# Side-chain replacements in a minibinder against a bacterial dioxygenase-domain protein

The target was a bacterial extradiol ring-cleavage dioxygenase class III enzyme subunit B domain-containing protein.

Target sequence: MSLVFAGIVPHPVVLLPTIGKDAILKLDATRTALEKLEQELYLAKPHRIIIITPHEGVFEDAFVVNAHTELESRFEKFGDMTTQYTWKGAPELGAKIQHKTNKQNLPTRLVSNDYLGHGASIPLVYLTTHLKDVSILPIGYSKLDTKSHVAFGELIKEVIMESDKRIAVIASGDMAHTLTKESPAGFHEDGAWFDTEIRNFLKKEDRQGVQTMDPEKVSHADECLYRSLLIMCGVLSQMHCAFEEYAYEAPFGVGYLTGQFHVS

Starting binder sequence: MSNTKFAVIEFEADGEDYFLILELTSKSLHVIVVPVDNFDNEVQYEFPAKDAKTAEQLKSATSQVLKEMGLSLDDVLSLFDFEEFLK

Co-folded model of the target and the binder:
Amino acid sequence: MSLVFAGIVPHPVVLLPTIGKDAILKLDATRTALEKLEQELYLAKPHRIIIITPHEGVFEDAFVVNAHTELESRFEKFGDMTTQYTWKGAPELGAKIQHKTNKQNLPTRLVSNDYLGHGASIPLVYLTTHLKDVSILPIGYSKLDTKSHVAFGELIKEVIMESDKRIAVIASGDMAHTLTKESPAGFHEDGAWFDTEIRNFLKKEDRQGVQTMDPEKVSHADECLYRSLLIMCGVLSQMHCAFEEYAYEAPFGVGYLTGQFHVS
Amino acid sequence: MSNTKFAVIEFEADGEDYFLILELTSKSLHVIVVPVDNFDNEVQYEFPAKDAKTAEQLKSATSQVLKEMGLSLDDVLSLFDFEEFLK
């Protein structure tokens, strides 16, 4: 099976001890879930990880595929002047994805950017702790519509199924930022609605239901997971994949979901 | 963000389609040749950027990598302007 792993991860920068300090203690369930997910990913032996994230640039008119050969994270904008991680990139996989999308007139931009945003690097610090020879393909979602995100995921699935490589797909994103008055985006009742509806659809294996959520209400959650998950729905199209939720918590008024789709 | 020059060229040789990928940064040139339909048969070499300052140097590096797959520079010369890439 070319698709060997599929998961959802949050990306709070607090998960780095040099940034989060004592606040990391409030993310114990998330940290433990990421460690468990790392063990499952390690056993899947991936050659490539495709990671879908809000922080590769969100364009009105195209998806981003970052085909840079060496990816570097830096955390100066979060007050950490010394921490740095590197990963191998997967330019060949990026080229194959764009080849497929060009044939079907789905707008993509193949870029070469050495900087890996925290939406990808935070989960990867945990998930690749023991994966020495894996290559990373960062993908940015867009402001295109729901159908375009699902279609993009379906094309990614075609590329995966045509490959001899073992490929993992990770949807990175944080859920509602509007869960309480103290949340970063303030309170909105649709925040809890968003987190609850997504978790229920995933438990029921109802990926069609995910695609039908009201865009206006989704916007009130001020979230950054939904479109990564729409692409994942495309990747998992026509598959029966039970979702296992390892953790959900919101200690800072932001929903953090960690789990895996069982693809094998 | 570095000042990176980047190109992907699709070409055909001996009935098979390939990508040629060039990535030039301030530190290095990466040259990658990979069959469109077979990830496992890729060749990638890294060259110091000091050896990639002219079109002839780029052609030489590219030819070396293509040769590892039994291909030649002639397979891509009509499709890609090495001088323009350096501008």

All structures and effects on binding described here were computed rather than measured, and are best read as plausible estimates.

## Phe19Tyr + Glu23His

The candidate carrying Phe19Tyr + Glu23His greatly underperformed the starting design in silico. In the binder's second strand, Phe19 had rested against target Ala95, Lys96 and His99, while Glu23 had hydrogen-bonded to target His68, Thr69 and Ser112. The candidate could not be placed reliably on the target, so its contacts were unknown, and the comparison did not separate the replacements.

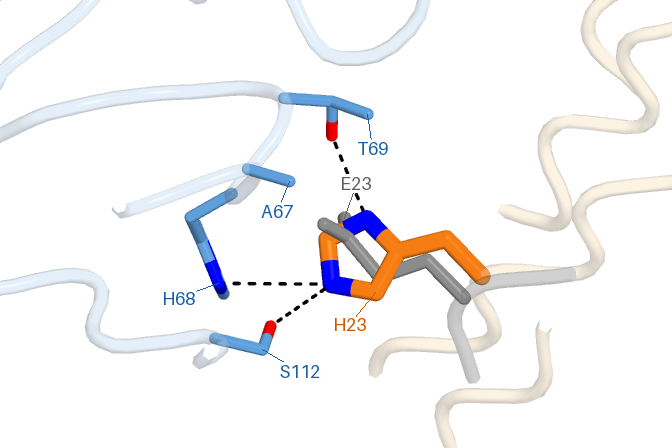
Glu23His is shown near target Ala67, His68, Thr69 and Ser112, with the old side chain gray, the new one orange and target residues blue. Each close-up shows one of several predicted models, with close polar atoms joined by dashes; some don't hold up in repeat predictions, and the text doesn't count them.

## Thr4Ser + Val34Glu

Thr4Ser + Val34Glu also underperformed the start by a wide margin in silico. Binder Thr4, in a loop, had only grazed target His68 and Ser112, whereas Val34, in the third strand, had lain against target Glu92. A new carboxylate beside that glutamate may have been repelled, although no dependable model of the complex emerged to support the idea.

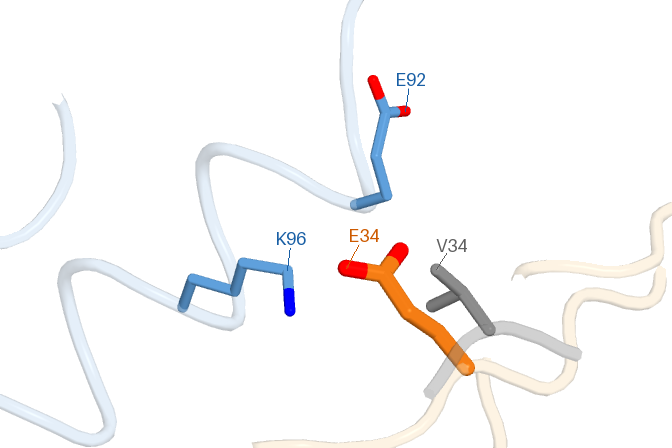
Val34Glu is shown with target Glu92 and Lys96.

## Glu10Tyr + Thr25Ser

With Glu10Tyr + Thr25Ser, the binder performed about level with the start in silico. Position 10, in its first strand, exchanged a hydrogen bond to target His99 for packing against the same residue. Position 25 lost a marginal contact with target His68, and binder Asp40 gained a hydrogen bond to target Ser163. These shifts may have offset one another, and the start remained the running best.

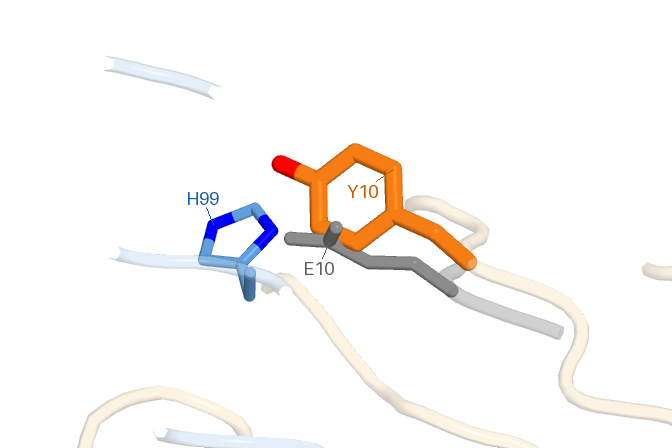
Glu10Tyr is shown beside target His99.

## Val36Ile

The single replacement Val36Ile far outperformed the start in silico. Like valine, isoleucine at this loop position hydrogen-bonded through its backbone to target Lys96 and leaned on target His99. Elsewhere, binder Phe39 added contacts with target Val159 and Glu162, and binder Thr4 settled against target His68, while binder Asp40 stopped packing against target Asp164.

The extra carbon probably improved the fit against His99 and helped seat the surrounding loop. Ile36 was carried forward in the new running best.

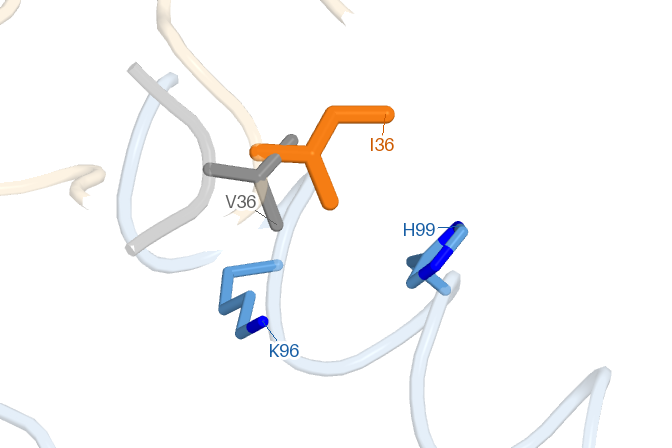
Val36Ile is shown with target Lys96 and His99.

## Thr4His + Phe19Gln

In silico, Thr4His + Phe19Gln underperformed the running best. Binder His4 kept contact with target His68 and also reached Asp114. Gln19 still touched target Ala95 and formed a hydrogen bond to target Gln98, but gave up the phenyl ring's contacts with Lys96 and His99. Among other shifts, binder Phe6 and Ile21 lost their hold on target Ala67 and Pro91, respectively. The new interactions may have been poor compensation for lost nonpolar packing, though neither replacement was tested alone.

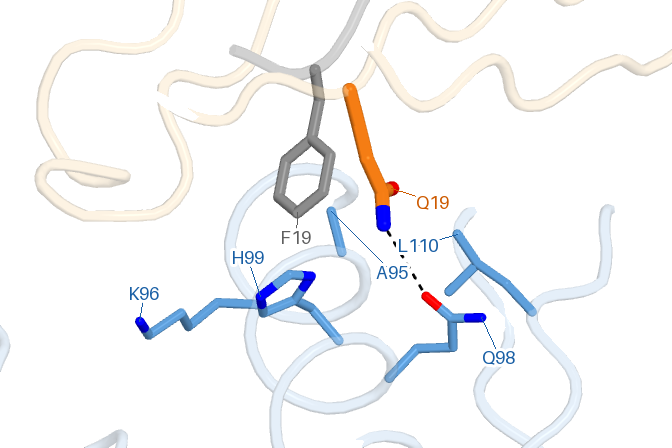
Phe19Gln is shown among target Ala95, Lys96, Gln98, His99 and Leu110.

## Glu10Leu + Phe19Leu

The pair Glu10Leu + Phe19Leu underperformed severely in silico. In the running best, binder Glu10 only brushed target His99, while Phe19 covered Ala95, Lys96 and His99 on a target helix. Leucine is nonpolar but lacks the broad, flat face of a ring, which may have mattered there. With no trustworthy placement of the candidate and a simultaneous change at position 10, the cause remained uncertain.

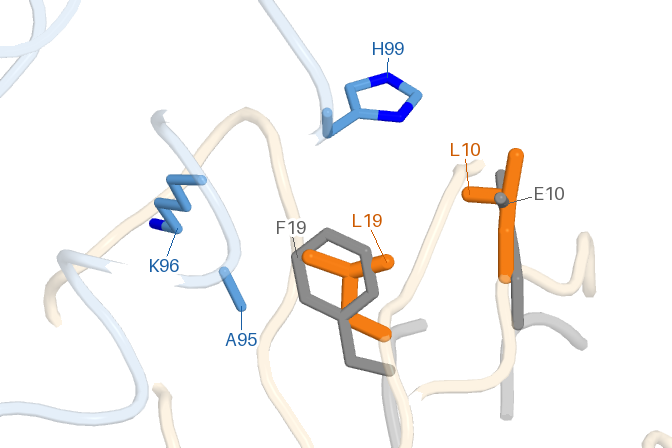
Phe19Leu and Glu10Leu are shown with target Ala95, Lys96 and His99.

## Glu23His

Made on its own, Glu23His greatly underperformed the running best in silico. The binder's glutamate had hydrogen-bonded to target His68, Thr69 and Ser112, as well as to the backbone of Thr69. With histidine, no convincing bound arrangement was predicted. A carboxylate can accept hydrogen bonds from several directions, and an imidazole probably could not reproduce that geometry. This replacement could therefore have sufficed to cause the earlier result with Phe19Tyr + Glu23His.

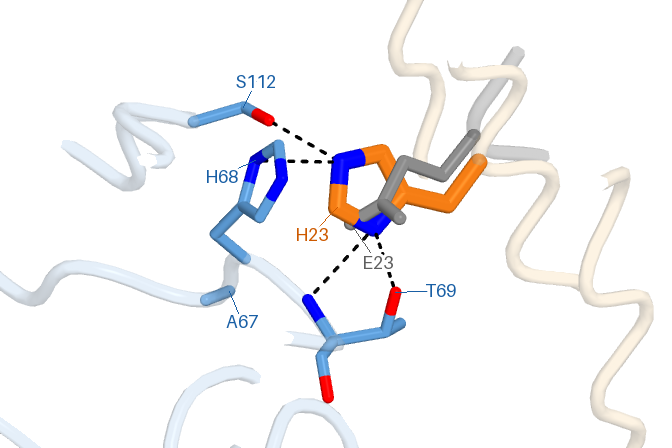
Glu23His is shown beside target loop residues Ala67, His68, Thr69 and Ser112.

## Asp40Pro

Asp40Pro produced a candidate that underperformed heavily in silico. Despite the nearby negative charge of target Asp164, binder Asp40 had hydrogen-bonded to that residue's backbone and to target Ser163, and had touched Lys165. Proline merely lay against Asp164. The backbone hydrogen bond from binder Ile36 to target Lys96 also disappeared, as did contact between binder Phe39 and target Leu93. Proline thus seemed both to remove a polar anchor and to distort the loop.

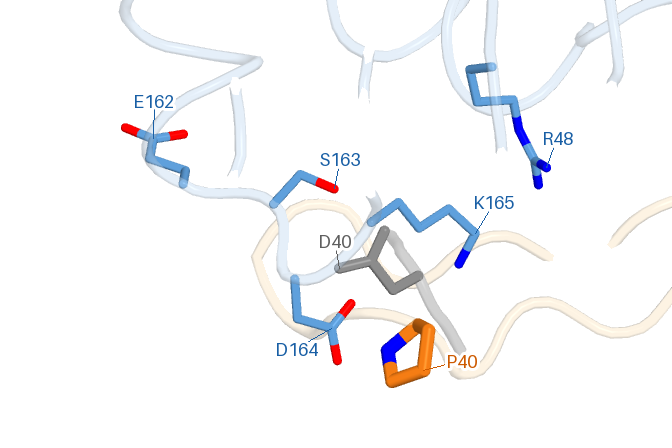
Asp40Pro is shown with target Arg48, Glu162, Ser163, Asp164 and Lys165.

## Ile36Gln

The Ile36Gln candidate underperformed the running best by a large margin in silico. Glutamine preserved the backbone hydrogen bond to target Lys96 but replaced the packing against target His99 with a hydrogen bond. An amide must give up favorable interactions with water to form such a bond, so the exchange was probably worth less than a snug nonpolar contact.

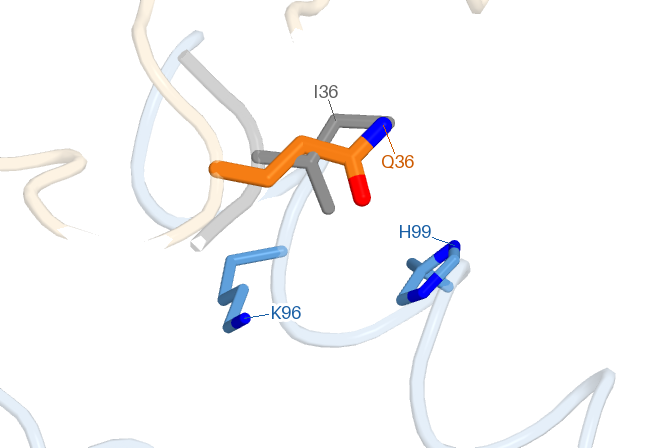
Ile36Gln is shown next to target Lys96 and His99.

## Ile36Trp

Ile36Trp likewise underperformed sharply in silico. Tryptophan still lay against target His99, but the backbone hydrogen bond to target Lys96 was lost. Nearby, binder Asp40 traded packing against target Lys165 for a salt bridge with it. The bulky indole may have displaced the loop, suggesting that this site had an upper limit on side-chain size.

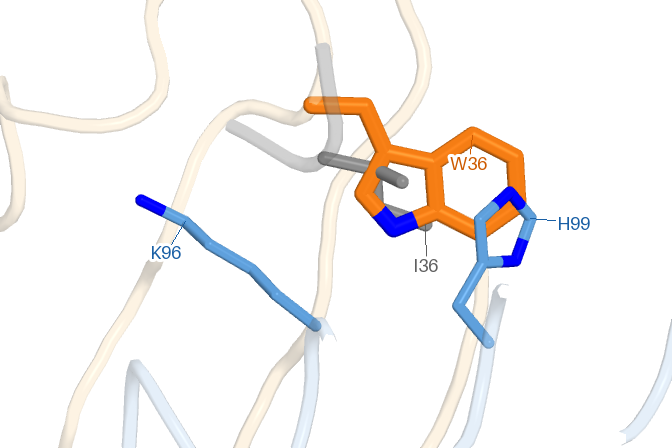
Ile36Trp is shown alongside target Lys96 and His99.

## Thr25Val + Phe39Leu

Together, Thr25Val + Phe39Leu underperformed the running best in silico. Binder position 25 stayed at the fringe of target His68. Leu39 retained contact with target Leu93 and Lys96 and added Glu92, but no longer reached Val159, Glu162 or Ser163. Among the accompanying changes, binder Asp37 gained a salt bridge to target Lys96, and binder Asp40 lost its hydrogen bond to Ser163. Altered seating of the loop may have contributed, but the effects of the replacements could not be separated.

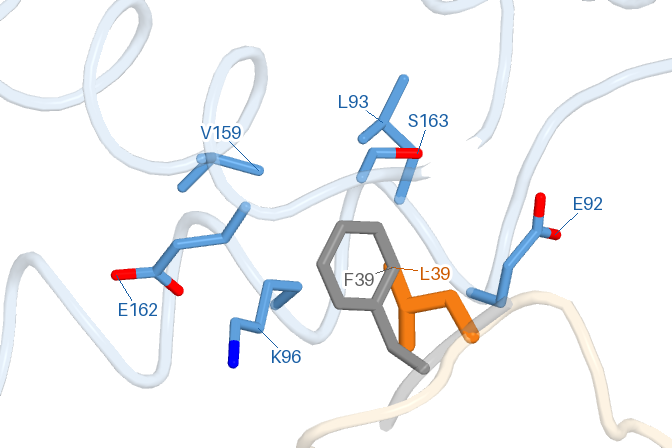
Phe39Leu is shown among target Glu92, Leu93, Lys96, Val159, Glu162 and Ser163.

## Asp37Leu + Phe39Val

The candidate with Asp37Leu + Phe39Val greatly underperformed in silico. Binder Asp37 had made only glancing contact with target Lys96, and Leu37 found no lasting partner. Of the target residues touched by Phe39, Val39 kept only Lys96. Valine may have been too short for this site, and removing a negative charge near the lysine may have added to the cost. A new salt bridge from binder Asp40 to target Lys165 evidently did not compensate.

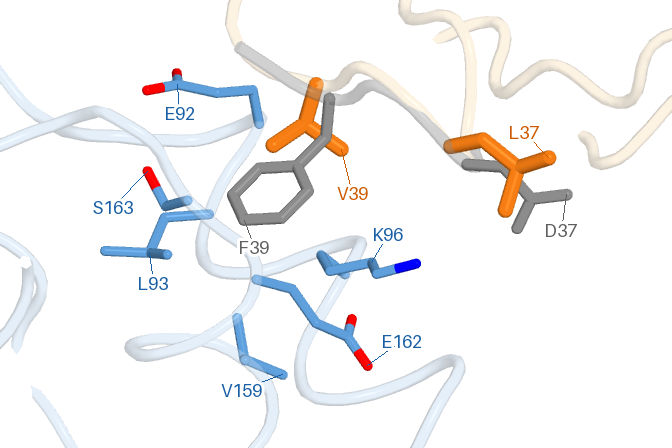
Phe39Val and Asp37Leu are shown with target Glu92, Leu93, Lys96, Val159, Glu162 and Ser163.

## Ser2Arg + Glu46Lys

Ser2Arg + Glu46Lys underperformed the running best in silico. In the binder's fourth strand, Lys46 turned a like-charge encounter with target Glu70 into a salt bridge, while Arg2 lost serine's faint contact with target Asp114. Binder Thr4 and Val34 also ceased packing against target His68 and Glu92, respectively. Since the new charge pairing looked favorable, the contacts offered no clear explanation.

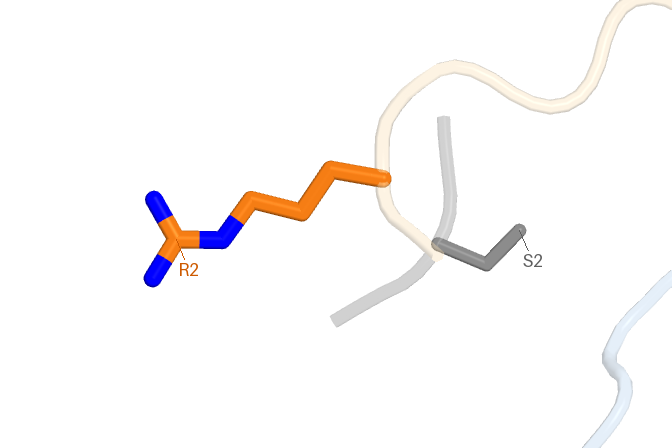
Ser2Arg is shown with the old binder superimposed on the new pose and no target residue near enough to draw.

## Ile32Phe + Phe39Met

In silico, the combination Ile32Phe + Phe39Met underperformed by a wide margin. Phe32, in the binder's third strand, kept isoleucine's contact with target Pro91 and extended to Thr69. Met39 touched only Leu93 and Lys96 of the target. Binder Phe6 lost contact with target Val111, and the salt bridge between binder Glu42 and target Arg48 disappeared. Either added bulk at position 32 or a more flexible side chain at 39 could have impaired the fit.

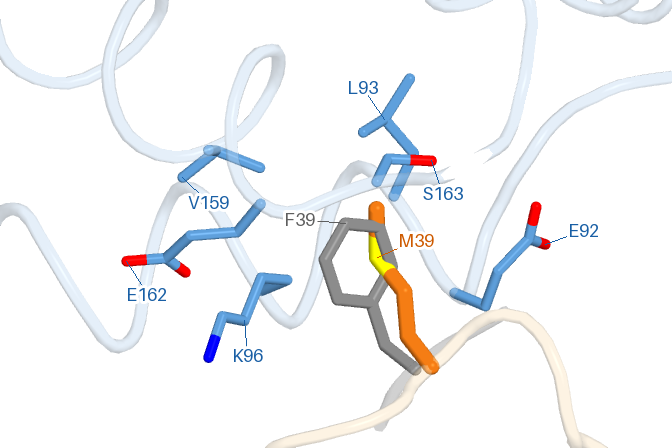
Phe39Met is shown near target Glu92, Leu93, Lys96, Val159, Glu162 and Ser163.

## His30Tyr

With His30Tyr, the binder underperformed the running best in silico. The histidine, in the third strand, had hydrogen-bonded to target Thr69 and touched both Thr69 and Glu70. Tyrosine stayed against Thr69 but directed its hydrogen bond to Glu70. The longer, rigid side chain probably could not maintain the bond to Thr69, which appeared to be the more useful partner.

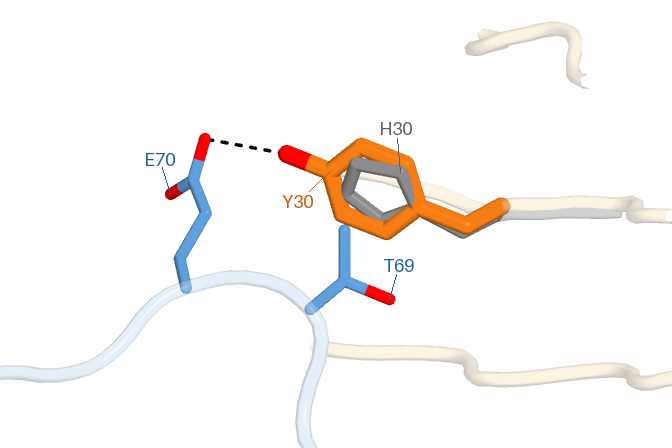
His30Tyr is shown with target Thr69 and Glu70.

## Asp37Glu + Phe39Ile

Asp37Glu + Phe39Ile outperformed the running best in silico. Where aspartate had scarcely reached target Lys96, binder Glu37 formed a salt bridge, although it also approached the like charge of target Glu162. Ile39 nestled against target Glu92, Leu93 and Lys96, giving up Val159, Glu162 and Ser163. Binder Val34 lost contact with Glu92, and binder Glu42 lost its salt bridge to target Arg48.

Glutamate's reach and isoleucine's branched shape may have suited the helix surface, but neither could be credited alone. The Leu39 candidate had made similar contacts and underperformed; one difference was that binder Asp40 here kept its hydrogen bond to Ser163. Both replacements were carried forward.

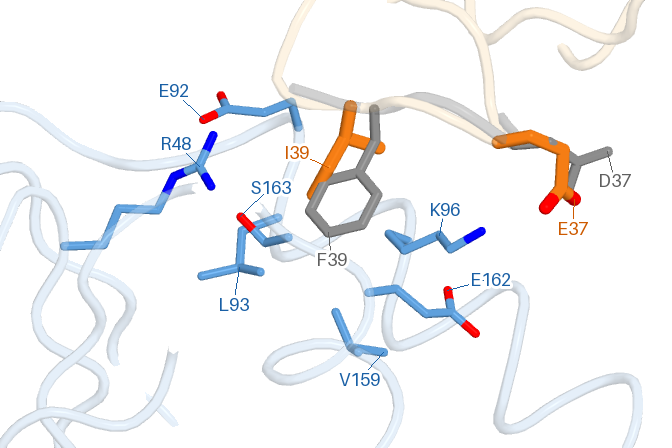
Phe39Ile and Asp37Glu are shown with target Arg48, Glu92, Leu93, Lys96, Val159, Glu162 and Ser163.

## His30Lys

His30Lys roughly matched the new running best in silico. Lysine preserved both the hydrogen bond and the packing with target Thr69 and added a salt bridge to target Glu70, while binder Glu23 lost its hydrogen bond to target Ser112. Gain and loss may have canceled, and His30 was retained.

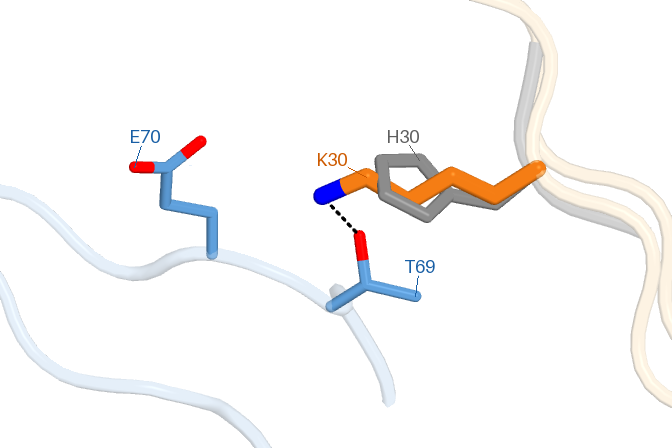
His30Lys is shown beside target Thr69 and Glu70.

## Val36Ile + Asp37Glu + Phe39Ile

The best design overall carried Val36Ile + Asp37Glu + Phe39Ile. It far outperformed the start in silico, and its interface was predicted with confidence.

Final binder sequence: MSNTKFAVIEFEADGEDYFLILELTSKSLHVIVVPIENIDNEVQYEFPAKDAKTAEQLKSATSQVLKEMGLSLDDVLSLFDFEEFLK

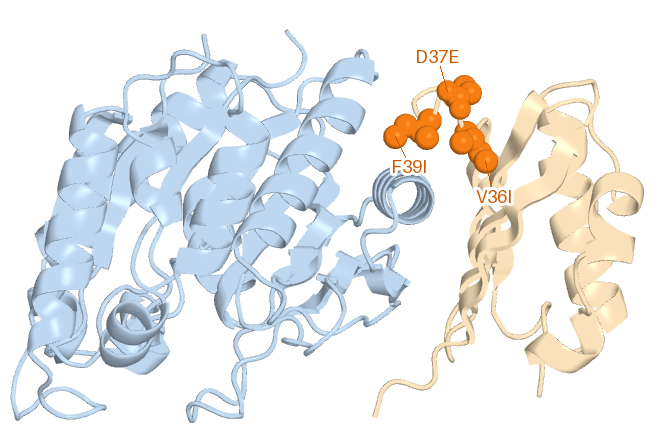
The whole final complex is shown with the target pale blue, the binder pale orange and the side chains of Val36Ile + Asp37Glu + Phe39Ile as orange spheres.

## What the target wanted from a binder

The predictions favored well-fitted nonpolar side chains along the target helix from Pro91 to His99. The clearest case was binder position 36, where isoleucine met His99 while its backbone bonded to Lys96. Binder Phe19 covered the same helix, and every candidate lacking it underperformed, though each carried a second replacement. Glu37 and Ile39 were favored as a pair, supplying a salt bridge and packing around target Lys96. Binder Ile21 and Ile32 against target Pro91, and Phe6 and Val8 against target Leu110, completed the nonpolar surface but were not tested individually.

The favored polar anchors were a glutamate at binder position 23 for target His68, Thr69 and Ser112, and an aspartate at 40 for target Ser163, the Asp164 backbone and, in the final design, Arg48. Position 30 accepted histidine or lysine, both of which hydrogen-bonded to target Thr69.

The predictions argued against histidine at binder position 23, tyrosine at 30, a polar or very bulky residue at 36, and proline at 40. Paired replacements also cast doubt on an acid at 34 and on leucine, valine or methionine at 39. An added hydrogen bond or salt bridge did not by itself ensure better predicted binding.